The target is a helix-turn-helix domain-containing protein from Paenibacillus, possibly a single domain of it.

Target sequence: MDFNEYTLHCKLDNILKEHGISVLKLSKEIGHRRTTIMELMHNTTMEKKKISAALIMKLCLYFDLSHNDLFEVRRKV

Starting binder, an antibody Fv: VH: QVQLQQSGAELVKPGASVKLSCKASGYISSTSYVHWVKQRPGQGLEWIGEIITRMGVVNYNQIFEGKATLTVDKSSTTAYLQLSSLTSEDSAVYYCARVPISSPDKRYWGQGTSVTVSS VL: DIVMTQSPSSLTVTAGEKVTMTCKSSQSLYDSHVERNRLTWYQQIPGQPPKLLIYWGSERASGVPDRFTGSGSGTDFTLTISSVQAEDLAVYYCQNTVNLQYTFGVGTKLELK

The site is mostly helical, covering much of Asp13 to Glu29, along with Met38, Met41 and Cys60 to Leu65. HC and LC mark the binder's heavy and light chains, each numbered sequentially, and unmarked residues belong to the target. All structures and outcomes here are computed predictions, untested by experiment. Each variant is compared with the baseline, the best design so far.

HC Y33P replaces a CDR-H1 tyrosine that rests against Lys25 and hydrogen-bonds to Glu29 and Tyr62. The replacement is predicted to strongly disfavor complex formation. No reliable pose emerges, plausibly because proline lacks both the aromatic ring and the hydroxyl, and also constrains the backbone.

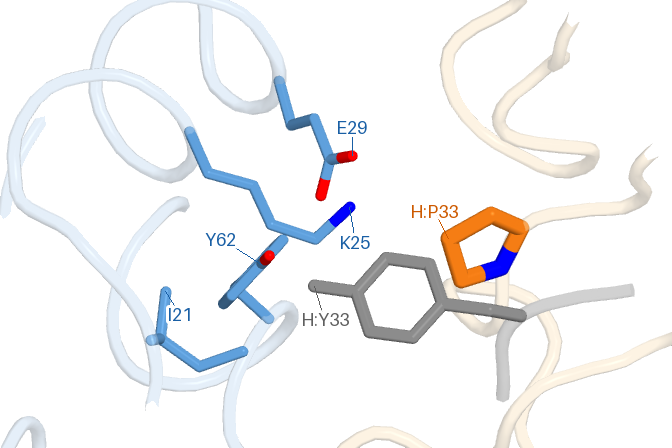
HC Y33P near Lys25, Glu29 and Tyr62, with the old side chain gray, the new one orange and target residues blue. Each close-up shows one of several predicted models, with close polar atoms joined by dashes; the discussion ignores those that don't recur across predictions.

HC Y33L + HC E50D changes the same tyrosine and a CDR-H2 glutamate that forms a salt bridge with Lys25 but lies near the like-charged Glu29. The call: predicted binding is sharply down. The binder cannot be placed with confidence. Leucine cannot make the tyrosine's hydrogen bonds and aspartate may fall short of Lys25, so either could be responsible.

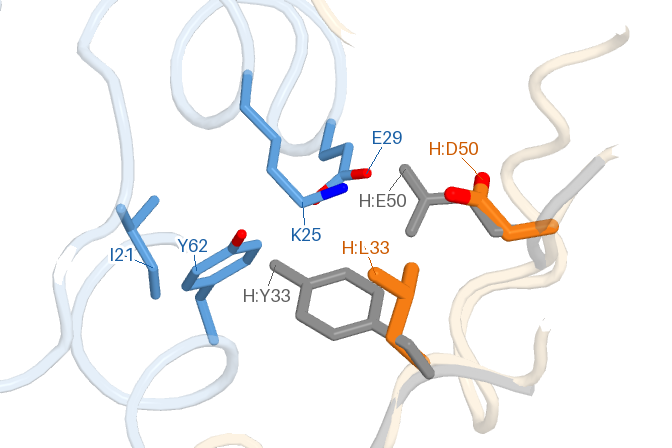
HC Y33L + HC E50D, overlaid on the baseline pose near Lys25, Glu29 and Tyr62.

HC S30A alters a CDR-H1 serine that only grazes Asp64. Introducing it gives no real shift in predicted binding, and it is not kept. Alanine makes no lasting contact, suggesting that the hydroxyl is dispensable.

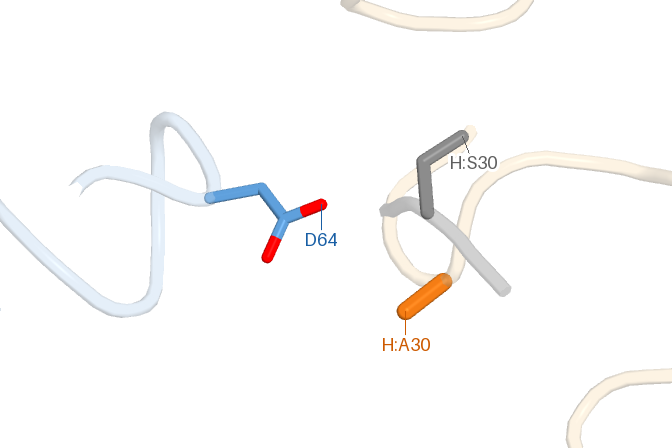
HC S30A beside Asp64.

LC D31F + LC R36Q changes two CDR-L1 residues: the aspartate brushes Ser22, and the arginine hydrogen-bonds to the Lys17 backbone. What this pair does is lower predicted affinity severely. There is no trustworthy pose to explain why, though a bulky phenylalanine may fit poorly in place of a small polar residue.

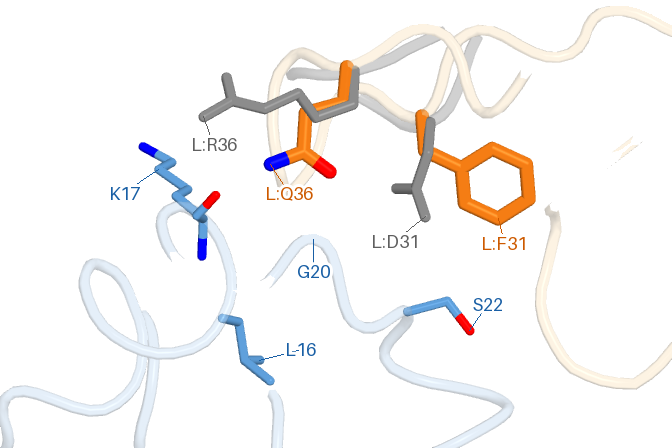
LC D31F + LC R36Q, overlaid on the baseline pose near Lys17, Gly20 and Ser22.

HC P104V + LC Y102F replaces a CDR-H3 proline lying against His19 and a CDR-L3 tyrosine hydrogen-bonded to Lys25. With both introduced, the computed verdict for binding is essentially no change, and the baseline stands. Valine still meets His19, while phenylalanine loses hold of Lys25. That bond may be expendable, or offset by new ones elsewhere, such as LC His33 to Asp13.

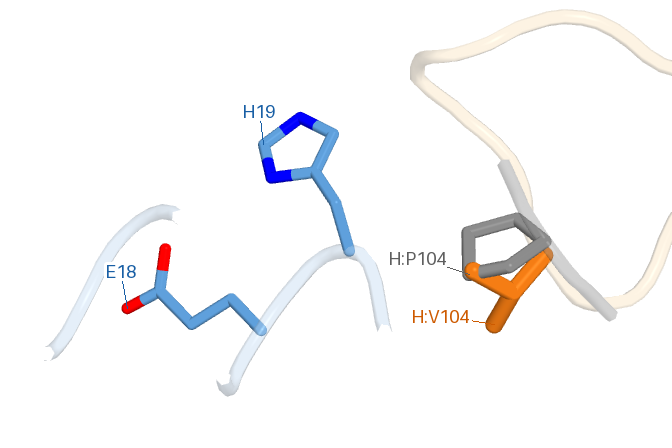
HC P104V beside Glu18 and His19.

HC S102K + LC R36I replaces a CDR-H3 serine that just reaches His19 and the arginine bonded to the Lys17 backbone. As a result, predicted affinity is gained, and this variant becomes the baseline. Lysine lies against His19 and Asp64 and hydrogen-bonds to the Asp64 backbone, isoleucine settles on Gly20, and HC Arg54 gains a bond to the Leu61 backbone. A longer, positive side chain near an acidic residue plausibly helps, though neither replacement is tested alone.

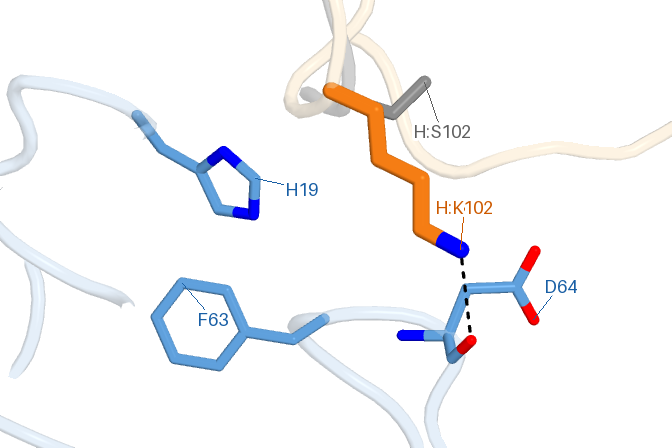
HC S102K among His19, Phe63 and Asp64.

HC V58I enlarges a CDR-H2 residue whose backbone hydrogen-bonds to Lys28. It is expected to leave complex formation about the same, and is not carried forward. The bond persists, probably because it depends little on the side chain.

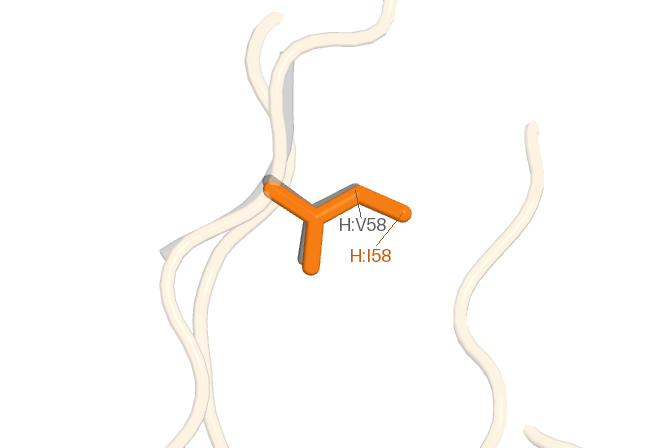
HC V58I, with no target residue near enough to draw.

HC Y33F + HC R54K removes the hydroxyl that bonds to Glu29 and Tyr62 and swaps the arginine bonded to the Leu61 backbone. The call here is that modelled binding is far down. No dependable pose remains. Every variant lacking HC Tyr33 has fared badly, which points to the hydroxyl, although the arginine replacement may contribute.

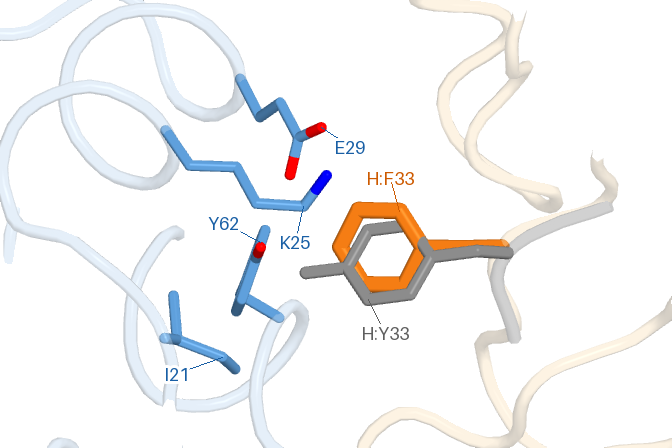
HC Y33F, overlaid on the baseline pose near Lys25, Glu29 and Tyr62.

HC I52H changes a CDR-H2 isoleucine in contact with Glu29 and Tyr62. Introduce it and predicted binding improves, giving a new baseline. Histidine stays against Tyr62 and adds a hydrogen bond to its backbone, so a polar ring seems to suit this spot better than a hydrocarbon beside a carboxylate. Nearby, HC Ile101 reaches Phe63, and HC Arg54 trades its Leu61 bond for packing.

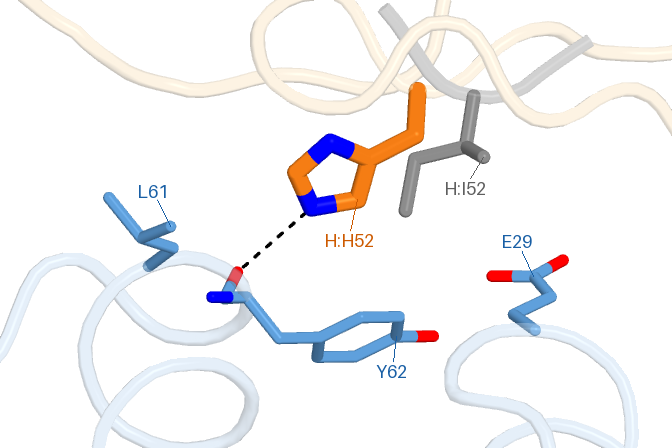
HC I52H near Glu29, Leu61 and Tyr62.

HC T31S + HC M55L replaces a CDR-H1 threonine that skims Tyr62 and Asp64 and a CDR-H2 methionine resting on Tyr62. The pair raises predicted affinity, and both enter the baseline. Serine hydrogen-bonds to the Tyr62 backbone and contacts Asp64, while leucine stays on Tyr62. HC Tyr33 adds packing against Glu29 and Tyr62, and HC Arg54 recovers its Leu61 bond. Together, the more compact side chains may let these loops sit closer.

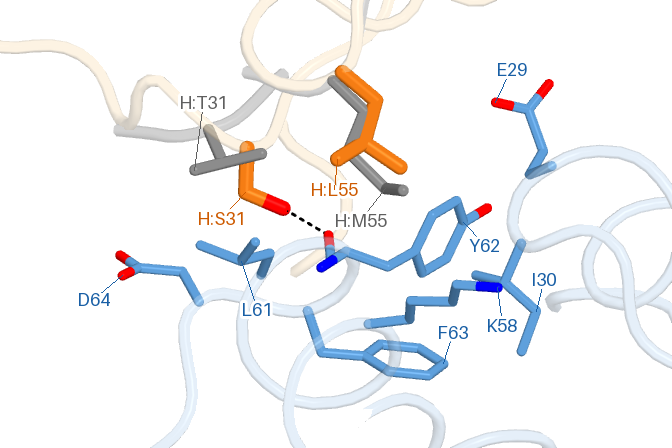
HC T31S + HC M55L around Glu29, Leu61, Tyr62 and Asp64.

LC H33N + LC R38M alters a CDR-L1 histidine touching Val23 and Met38, and an arginine that bonds to the Gly20 backbone and leans on Ser22. If both are introduced, the verdict for predicted binding is little change, so neither is kept. Asparagine preserves the histidine's contacts, while methionine only brushes Gly20 and Ser22. The arginine's bond appears nonessential.

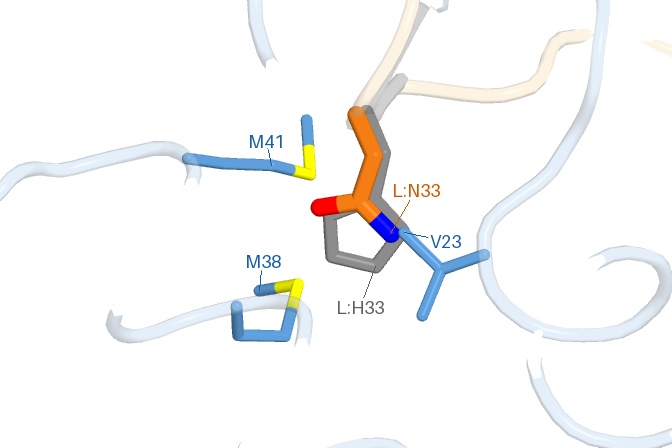
LC H33N near Val23, Met38 and Met41.

HC K102H + LC W56K replaces the lysine spanning His19 and Asp64 and a CDR-L2 tryptophan covering His19 and Gly20. As a result, much predicted affinity is lost. Histidine hydrogen-bonds to His19 and the Phe63 and Asp64 backbones, and the new lysine to the Glu18 backbone. However, the tryptophan's packing disappears, and HC Ile101 leaves His19 and Ile21. The added polar contacts apparently cannot repay the lost packing.

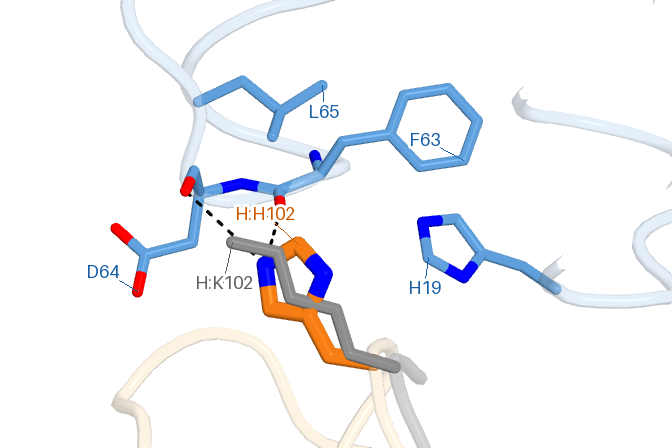
HC K102H among His19, Phe63, Asp64 and Leu65.

LC I36Q + LC W56L changes the isoleucine on Gly20 and the same tryptophan over His19 and Gly20. The pair is predicted to disfavor complex formation. Glutamine bonds to the Lys17 backbone, but leucine scarcely reaches Gly20. Reduced cover over His19 and Gly20 is again a plausible cause, though the tryptophan is never replaced alone.

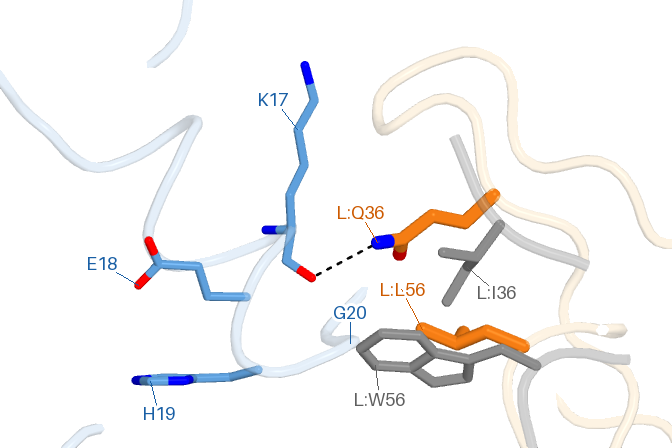
LC I36Q + LC W56L along Lys17, Glu18, His19 and Gly20.

HC S31G removes the serine that bonds to the Tyr62 backbone and contacts Asp64. The call: computed binding is down, and serine stays. Glycine makes no stable contact, suggesting that a small residue here still needs to engage the target. Added loop flexibility may also carry a cost.

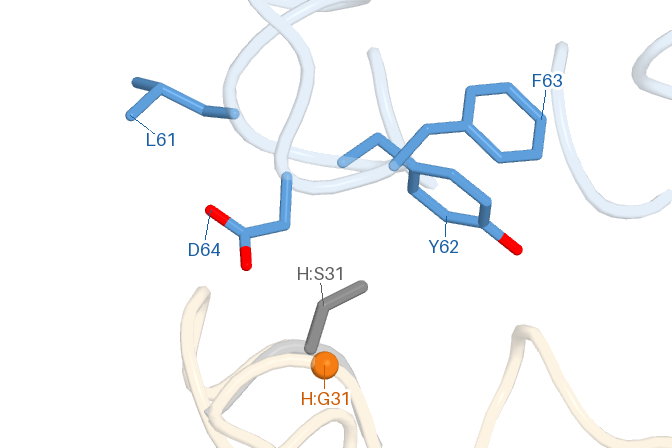
HC S31G near Leu61, Tyr62, Phe63 and Asp64.

HC L55I + LC Y102F changes the leucine on Tyr62 and the tyrosine bonded to Lys25. Introducing them brings a decline in predicted binding. Isoleucine touches Glu29, Leu61 and Tyr62, phenylalanine hardly meets Lys25, and the HC Val58 bond to Lys28 and the HC Ile101 contact with His19 both vanish. LC Y102F was tolerated earlier, so isoleucine's different branching is a suspect, but the backgrounds differ.

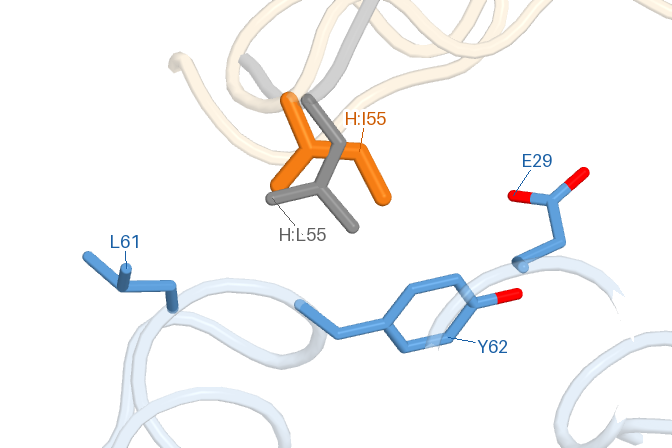
HC L55I near Glu29, Leu61 and Tyr62.

The best design overall carries HC T31S + HC I52H + HC M55L + HC S102K + LC R36I. It is predicted to bind far better than the starting Fv, with a confidently modelled interface.

Its sequence: VH: QVQLQQSGAELVKPGASVKLSCKASGYISSSSYVHWVKQRPGQGLEWIGEIHTRLGVVNYNQIFEGKATLTVDKSSTTAYLQLSSLTSEDSAVYYCARVPIKSPDKRYWGQGTSVTVSS VL: DIVMTQSPSSLTVTAGEKVTMTCKSSQSLYDSHVEINRLTWYQQIPGQPPKLLIYWGSERASGVPDRFTGSGSGTDFTLTISSVQAEDLAVYYCQNTVNLQYTFGVGTKLELK

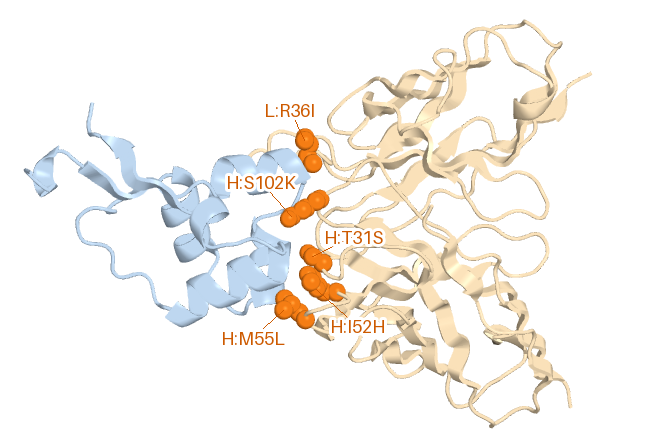
The whole final complex, with the target pale blue, the binder pale orange and side chains that differ from the start as orange spheres.

Against this target, the predictions favor a tyrosine at HC 33, lying across Lys25 and hydrogen-bonding to Glu29 and Tyr62. Around Tyr62 and Asp64, they favor side chains that both pack and bond to the target backbone: a small serine at HC 31, histidine at HC 52 and a long lysine at HC 102, with leucine at HC 55 alongside. Of these replacements, only the histidine is introduced on its own. The stretch from His19 to Ile21 appears to want broad nonpolar cover, supplied by LC Trp56, LC Ile36 and HC Ile101.

HC 30, 58 and 104 and LC 33 and 38 tolerate the replacements tried. The predictions argue against losing HC Tyr33, reducing HC 31 to glycine, or giving up the tryptophan's packing for extra hydrogen bonds, and more tentatively against bulk at LC 31 or isoleucine at HC 55.